Nanobody contacts on a Vagococcus carniphilus post-transcriptional regulator

The surface covered here is a mixed patch on the target, a post-transcriptional regulator from Vagococcus carniphilus. Helical faces supply greasy side chains, amides and a few acidic groups, while a loop and the chain's tail end offer exposed backbone for hydrogen bonds. The binder is a nanobody that reaches this patch mainly with its three CDR loops. All structures and binding effects below are computed, not measured, so each effect is a prediction read from a model.

Target sequence: MTKISRTKRWLLKSVVKDWLNNLASNGYQGVTENDVWEYLCEYRWKKSSPETIALIKEDIEKMTPNEFFDYQQMKAMMTNDCQNIDDLM
Starting nanobody: EVQLVESGGGLVQPGGSLRLSCVGSGRYFNVAVVGWYRQAPGQEPEFLARIFVGGGTKYADSVKGRFTISRDLAKSTVYLQMDYLKPEDTAVYYCNAKAGFRNINAWGQGTQVTVSS

Here is the predicted structure of the unmutated complex.
Amino acid sequence: MTKISRTKRWLLKSVVKDWLNNLASNGYQGVTENDVWEYLCEYRWKKSSPETIALIKEDIEKMTPNEFFDYQQMKAMMTNDCQNIDDLM
Amino acid sequence: EVQLVESGGGLVQPGGSLRLSCVGSGRYFNVAVVGWYRQAPGQEPEFLARIFVGGGTKYADSVKGRFTISRDLAKSTVYLQMDYLKPEDTAVYYCNAKAGFRNINAWGQGTQVTVSS
Repeated sequence: MTKISRTKRWLLKSVVKDWLNNLASNGYQGVTENDVWEYLCEYRWKKSSPETIALIKEDIEKMTPNEFFDYQQMKAMMTNDCQNIDDLM
Repeated sequence: EVQLVESGGGLVQPGGSLRLSCVGSGRYFNVAVVGWYRQAPGQEPEFLARIFVGGGTKYADSVKGRFTISRDLAKSTVYLQMDYLKPEDTAVYYCNAKAGFRNINAWGQGTQVTVSS
């Protein structure tokens, strides 16, 4: 699991908020900023994050709802069929 | 923090139709995988249909072509349209919502469907 500093998360707050606002405008309300950071750190950037704020911003901006929900749905199906909890956030 | 309420069950003649509703409340319902299951007395629970986030669907072979799952995000509601009902469809019908967020796995109270002449 990749860890992202509090400073980087603060600097990227608006990028994550904008991404979530677009998700909500299509009817997918309820996802939190922390849910996005868990996805990024536990899955998308499992081995390493992009090196700079600019690269991180670019990666978040190109992240699709399909990629995000594919992971969440896989996690939902695995957790309920077998106990596989990996919560290091 | 997801609550589900099923409705729309009742008594119907063979060959008839019913539409079940699963109304969700709470943070993650619209981003959950929602499914329908049923259980008749003395039987194992049976998976019927599932709708994924984004609209993909899956059906059990026993109901394919007769049952249709759909979702209305604005109403936070998932439907099960049941056509050509048979006495063998008699059961309590449950909806279920699963999300990776907070490891949610929520069930409704069930709604009785009885198919009898």

Residues are numbered sequentially along each chain, not by an antibody scheme. On the target, the patch includes the loop G27 to T32, the helix positions D35 and E38, the helical stretch F68 to N80, and the tail D87 to M89. In the starting nanobody, CDR1 and CDR2 lie over the loop and Q73, while CDR3 runs along the helices. Each variant below is a swap made on the current lead, which at first is the starting nanobody.

1. The first variant is V33I, in CDR1. The binder's V33 rests against the target's Q73. Predicted binding is improved, and V33I becomes the current lead. I33 keeps the contact with Q73 and adds one with M77. The likely reason is size: isoleucine has one more carbon than valine, giving it more nonpolar surface to set against the methionine.

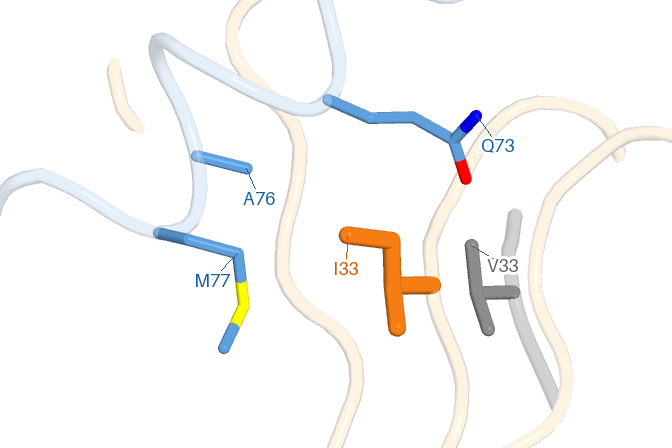
Close-up of V33I, with the old side chain gray, the new one orange and target residues Q73, A76 and M77 blue. These views use one predicted model apiece and draw its polar contacts as dashes; only those that persist from model to model count as bonds in the text.

2. I33R puts a long, charged side chain at the same CDR1 position, where I33 touches the target's Q73 and M77. Predicted affinity falls sharply, so I33 stays. R33 makes only marginal contact with Q73, M77 and D87, and two backbone hydrogen bonds elsewhere disappear, from the binder's V53 to Q73 and from its G54 to Y28. Arginine probably gives up the nonpolar contact without gaining a firm partner for its charge.

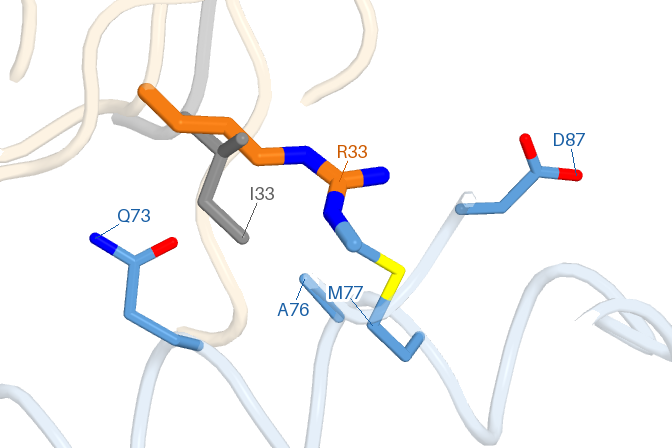
Close-up of I33R beside target residues Q73, A76, M77 and D87.

3. F52N changes CDR2, where the binder's F52 lies against the target's Q73. The variant is expected to be a weaker binder, and the current lead is kept. N52 is left with a faint contact to the same glutamine. Asparagine is smaller and has no aromatic ring, so it probably covers less of Q73.

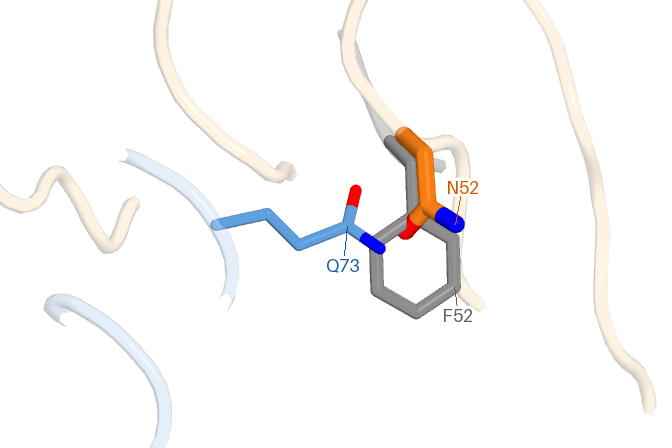
Close-up of F52N beside target residue Q73.

4. V31W enlarges a CDR1 side chain that sits among the target's Y28, V31 and F69. The swap is predicted to be very harmful and is dropped. Yet W31 touches more of the target than valine did, reaching L23, F68 and Q72 and hydrogen-bonding to the backbone of Q29. Meanwhile the binder's R27, Y28 and V53 each lose a contact. Tryptophan's bulk may disturb these neighbors, a cost that a longer contact list would hide.

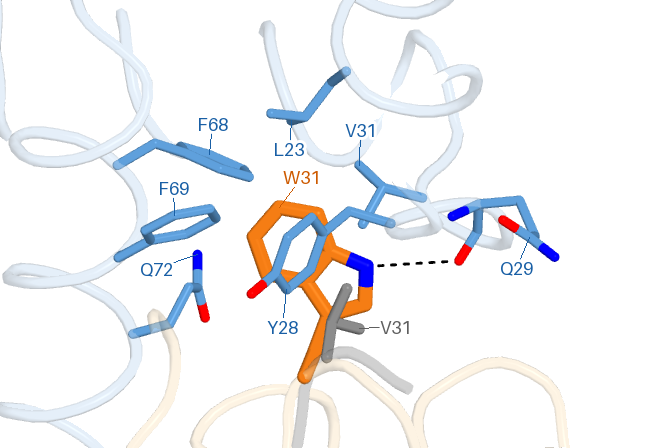
Close-up of V31W beside target residues L23, Y28, Q29, V31, F68, F69 and Q72.

5. K98G strips the side chain from a CDR3 lysine that only grazes the target's A76, M77 and N80. Predicted binding is much weaker, and K98 remains in the current lead. The model does not settle on a reliable placement for this variant, so its contacts cannot be read. Glycine makes a loop more flexible, which may matter more here than the light contacts lost.

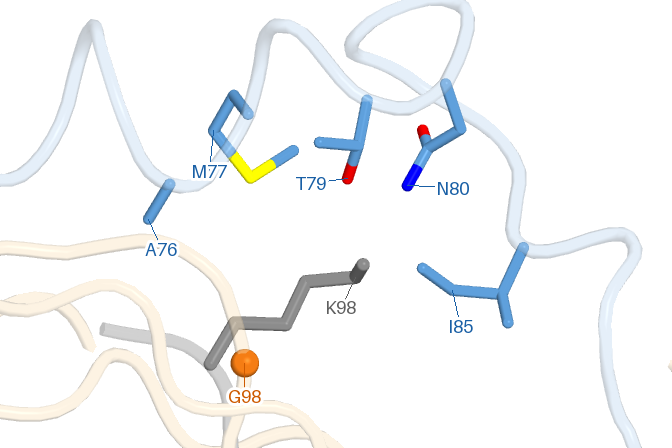
Close-up of K98G, laid onto the earlier design's pose, beside target residues A76, M77, T79, N80 and I85.

6. G100Q adds a side chain to a CDR3 glycine that works through its backbone, which hydrogen-bonds with the backbone of the target's Q72 and also to K75. This is expected to be a far weaker binder, so G100 is retained. Q100 lies against K75 and A76, but both backbone hydrogen bonds are gone. The added bulk probably keeps the loop from sitting as close as glycine allows.

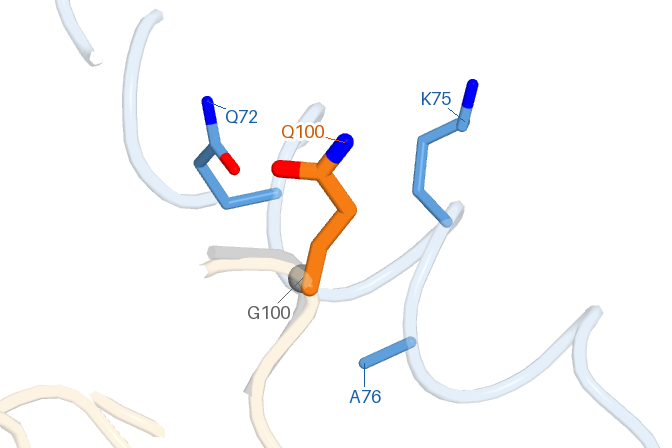
Close-up of G100Q beside target residues Q72, K75 and A76.

7. G54Y places a large aromatic residue in CDR2, where the backbone of the binder's G54 hydrogen-bonds to the target's Y28. Predicted binding is essentially unchanged, and the current lead stands. Y54 spreads over Y28, P65, N66 and F69, and its backbone now hydrogen-bonds to Q73. These contacts look richer, but the model credits them with no net gain, and the contacts alone do not say why.

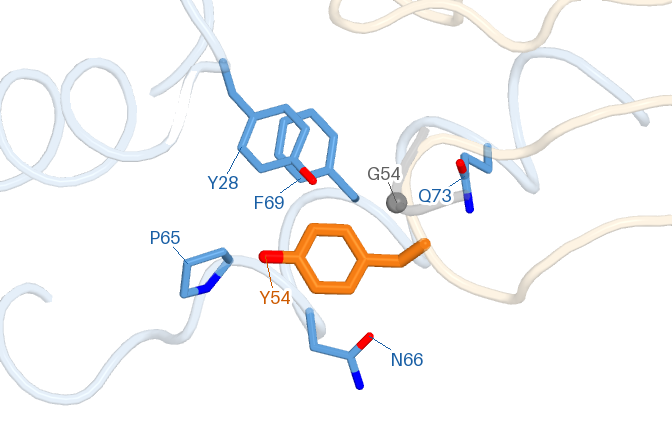
Close-up of G54Y beside target residues Y28, P65, N66, F69 and Q73.

8. G100E returns to the CDR3 glycine whose backbone bonds to the target's Q72 and K75, this time adding a negative charge. Predicted affinity drops by a wide margin, and G100 is kept again. No trustworthy placement emerges, so any attraction between E100 and K75 remains unshown. As with glutamine, the likely problem is having a side chain here at all.

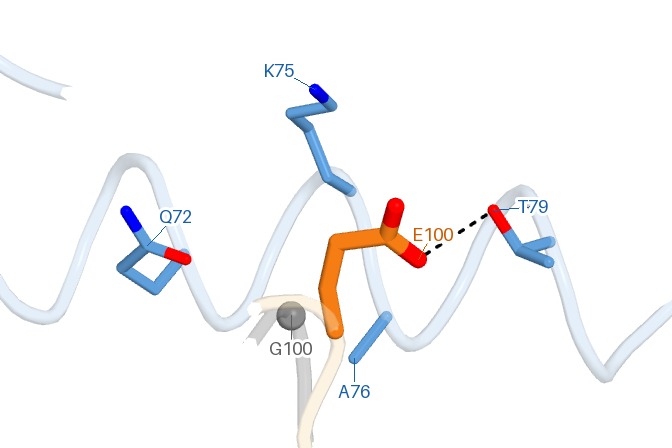
Close-up of G100E beside target residues Q72, K75, A76 and T79.

9. A99Y, next door in CDR3, replaces a small alanine that just brushes the target's A76. Predicted binding is stronger, and A99Y joins V33I in the current lead. Y99 hydrogen-bonds to D35 and lies against both D35 and Q72. Tyrosine probably helps by pairing an aromatic ring with a polar hydroxyl. The whole pose also shifts, however: the binder's Y28 gives up its own contacts with D35, while V31 gains a backbone hydrogen bond to Q72. The gain may therefore not belong to Y99's contacts alone.

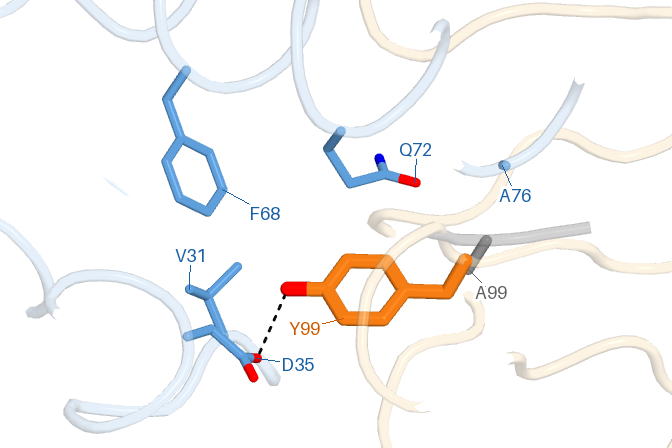
Close-up of A99Y beside target residues V31, D35, F68, Q72 and A76.

10. F101I trades a CDR3 aromatic for a smaller aliphatic. The binder's F101 touches the target's D35, E38, F68, Y71, Q72 and K75. The swap is predicted to be helpful and is carried forward. I101 keeps every one of those contacts except K75. Nearby, the binder's Y28 regains its hydrogen bond to D35, and R102 forms one to the backbone of N34. A plausible reading is that the slimmer side chain still fills the greasy spot while giving its neighbors room.

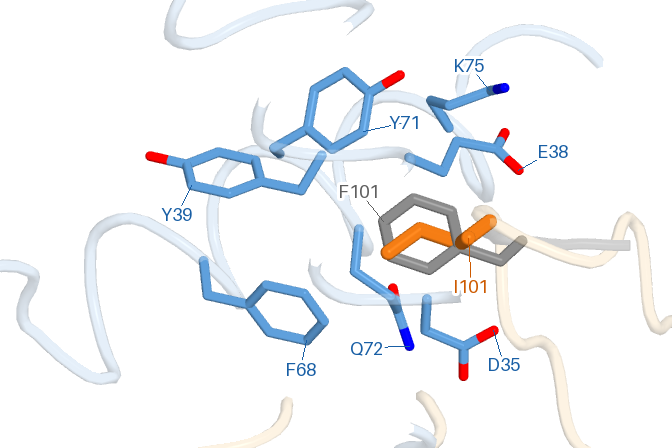
Close-up of F101I beside target residues D35, E38, Y39, F68, Y71, Q72 and K75.

11. I33F tests an aromatic at the CDR1 position where I33 meets the target's Q73 and M77. Predicted binding is reduced, and I33 stays. F33 holds both contacts and adds A76, so contact loss does not explain the result. The ring may simply be too bulky or rigid for a spot that suits isoleucine.

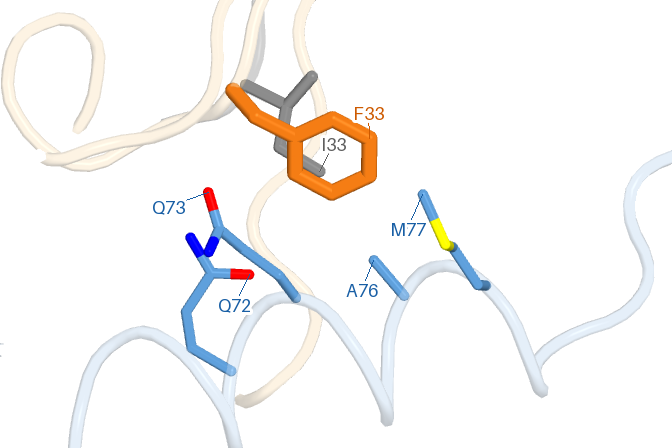
Close-up of I33F beside target residues Q72, Q73, A76 and M77.

12. Y28L removes a CDR1 tyrosine that lies against the target's G30 and D35 and hydrogen-bonds to D35. It is expected to be a weaker binder, and the current lead is unchanged. L28 keeps only G30, and the binder's R27 loses its contacts with G30 and T32. Leucine has no polar group in its side chain with which to hydrogen-bond to D35, which probably accounts for part of the loss.

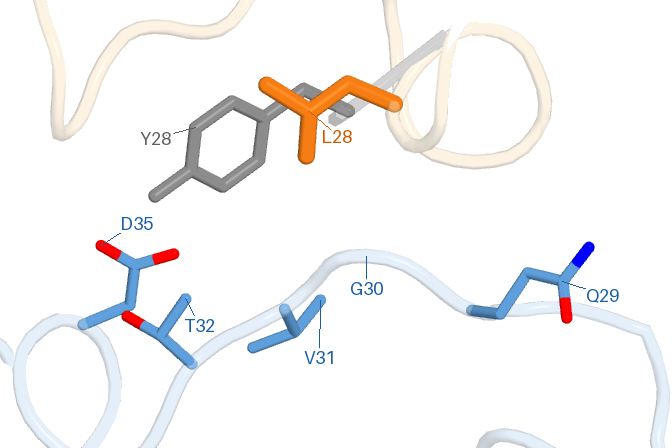
Close-up of Y28L beside target residues Q29, G30, V31, T32 and D35.

13. A32P stiffens CDR1 at an alanine that makes only slight contact with the target's Q72. The swap is predicted to be strongly harmful, so A32 remains. P32 sits just as lightly on Q72, but the binder's R27 loses its hydrogen bond to the backbone of G30, and Y28 loses the one to D35. Proline restricts the backbone, which may pull the loop out of its preferred shape.

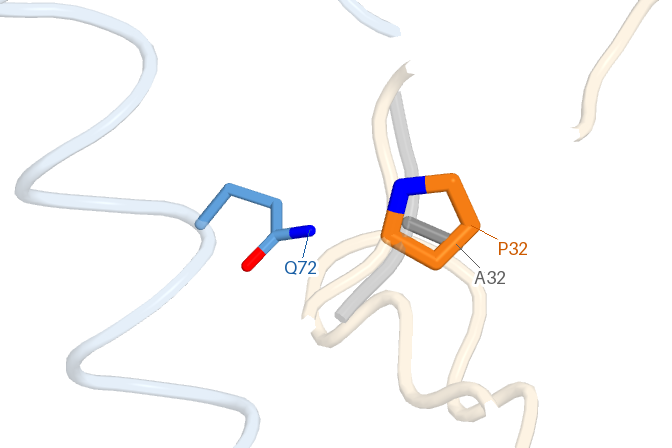
Close-up of A32P beside target residue Q72.

14. A32L keeps the backbone freer but enlarges the side chain at the same alanine, again beside the target's Q72. Predicted affinity falls heavily, and A32 is kept. L32 gains nothing on Q72, and the binder's R27 lets go of both G30 and T32. Leucine's extra size probably crowds the loop.

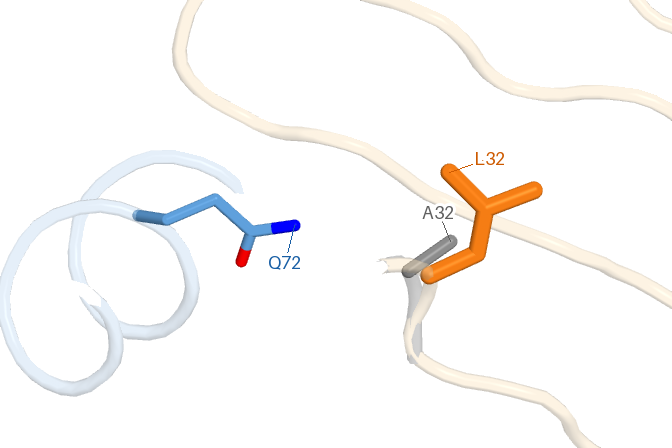
Close-up of A32L beside target residue Q72.

15. G100D tries a shorter acid at the CDR3 glycine, which in the current lead lies only lightly against the target's Q72, K75 and A76. Predicted binding is far weaker, and G100 stays. This happens even though D100 forms a salt bridge with K75 and rests against A76. Elsewhere, the binder's V31 loses its backbone hydrogen bond to Q72, and I101 loses E38. The new charge pairing evidently does not repay what the added side chain costs.

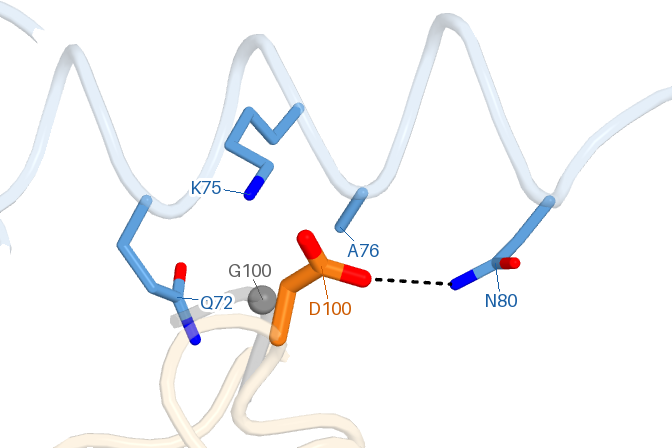
Close-up of G100D beside target residues Q72, K75, A76 and N80.

16. K58D reverses a charge in CDR2, at a lysine with no steady contact with the target. Predicted binding is unchanged, so the swap is not adopted. D58 has no steady contact either, and the likely reason is that this position lies too far from the target to matter.

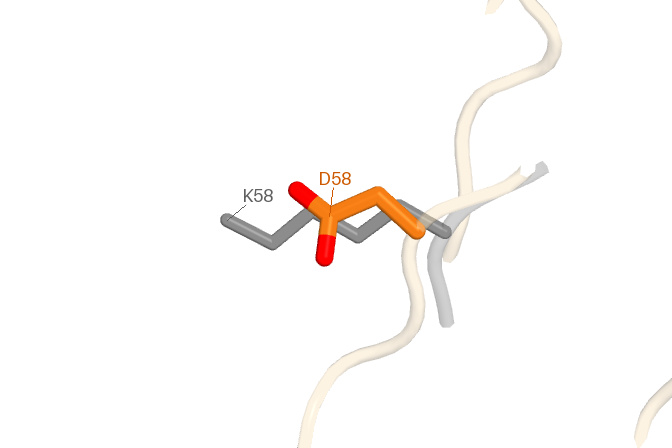
Close-up of K58D, where no target residue is close enough to be drawn.

The overall best is therefore the lead set by F101I, which combines V33I, A99Y and F101I. Its predicted binding is far stronger than that of the starting nanobody.

Best sequence: EVQLVESGGGLVQPGGSLRLSCVGSGRYFNVAIVGWYRQAPGQEPEFLARIFVGGGTKYADSVKGRFTISRDLAKSTVYLQMDYLKPEDTAVYYCNAKYGIRNINAWGQGTQVTVSS

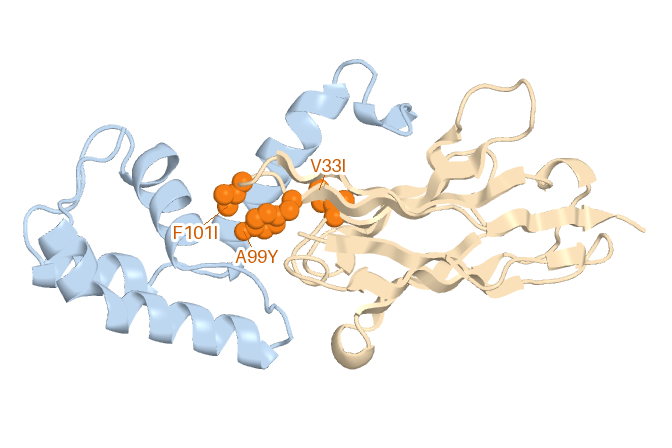
The whole complex, with the target pale blue, the nanobody pale orange and the side chains that differ from the start shown as orange spheres.

What this target wants from a binder

The predictions favor a nonpolar, mid-sized side chain at binder position 33, facing the target's Q73 and M77. Isoleucine does better than valine or phenylalanine, and arginine does much worse. Position 31 favors valine over tryptophan, and position 52 favors phenylalanine over asparagine on Q73.

The target's D35 favors partners that can hydrogen-bond. Tyrosine suits binder positions 28 and 99, though the pose shift leaves some doubt about how Y99 helps. Isoleucine at 101 serves the neighboring greasy surface around F68 and Y71. In the best model, R102 also forms salt bridges with D35 and E38, but no variant tests it.

Position 100 favors glycine: glutamine, glutamate and aspartate are all predicted to be very harmful, even with K75 close by. Position 32 favors a small alanine over proline or leucine, and K98 is better kept than cut to glycine. Positions 54 and 58 tolerate the one swap tried at each.

The main things to avoid are bulk in tight loop positions, charge in the nonpolar spot at 33, and the assumption that more contacts mean tighter binding. V31W, I33F and G100D all add contacts, and all are predicted to bind less well.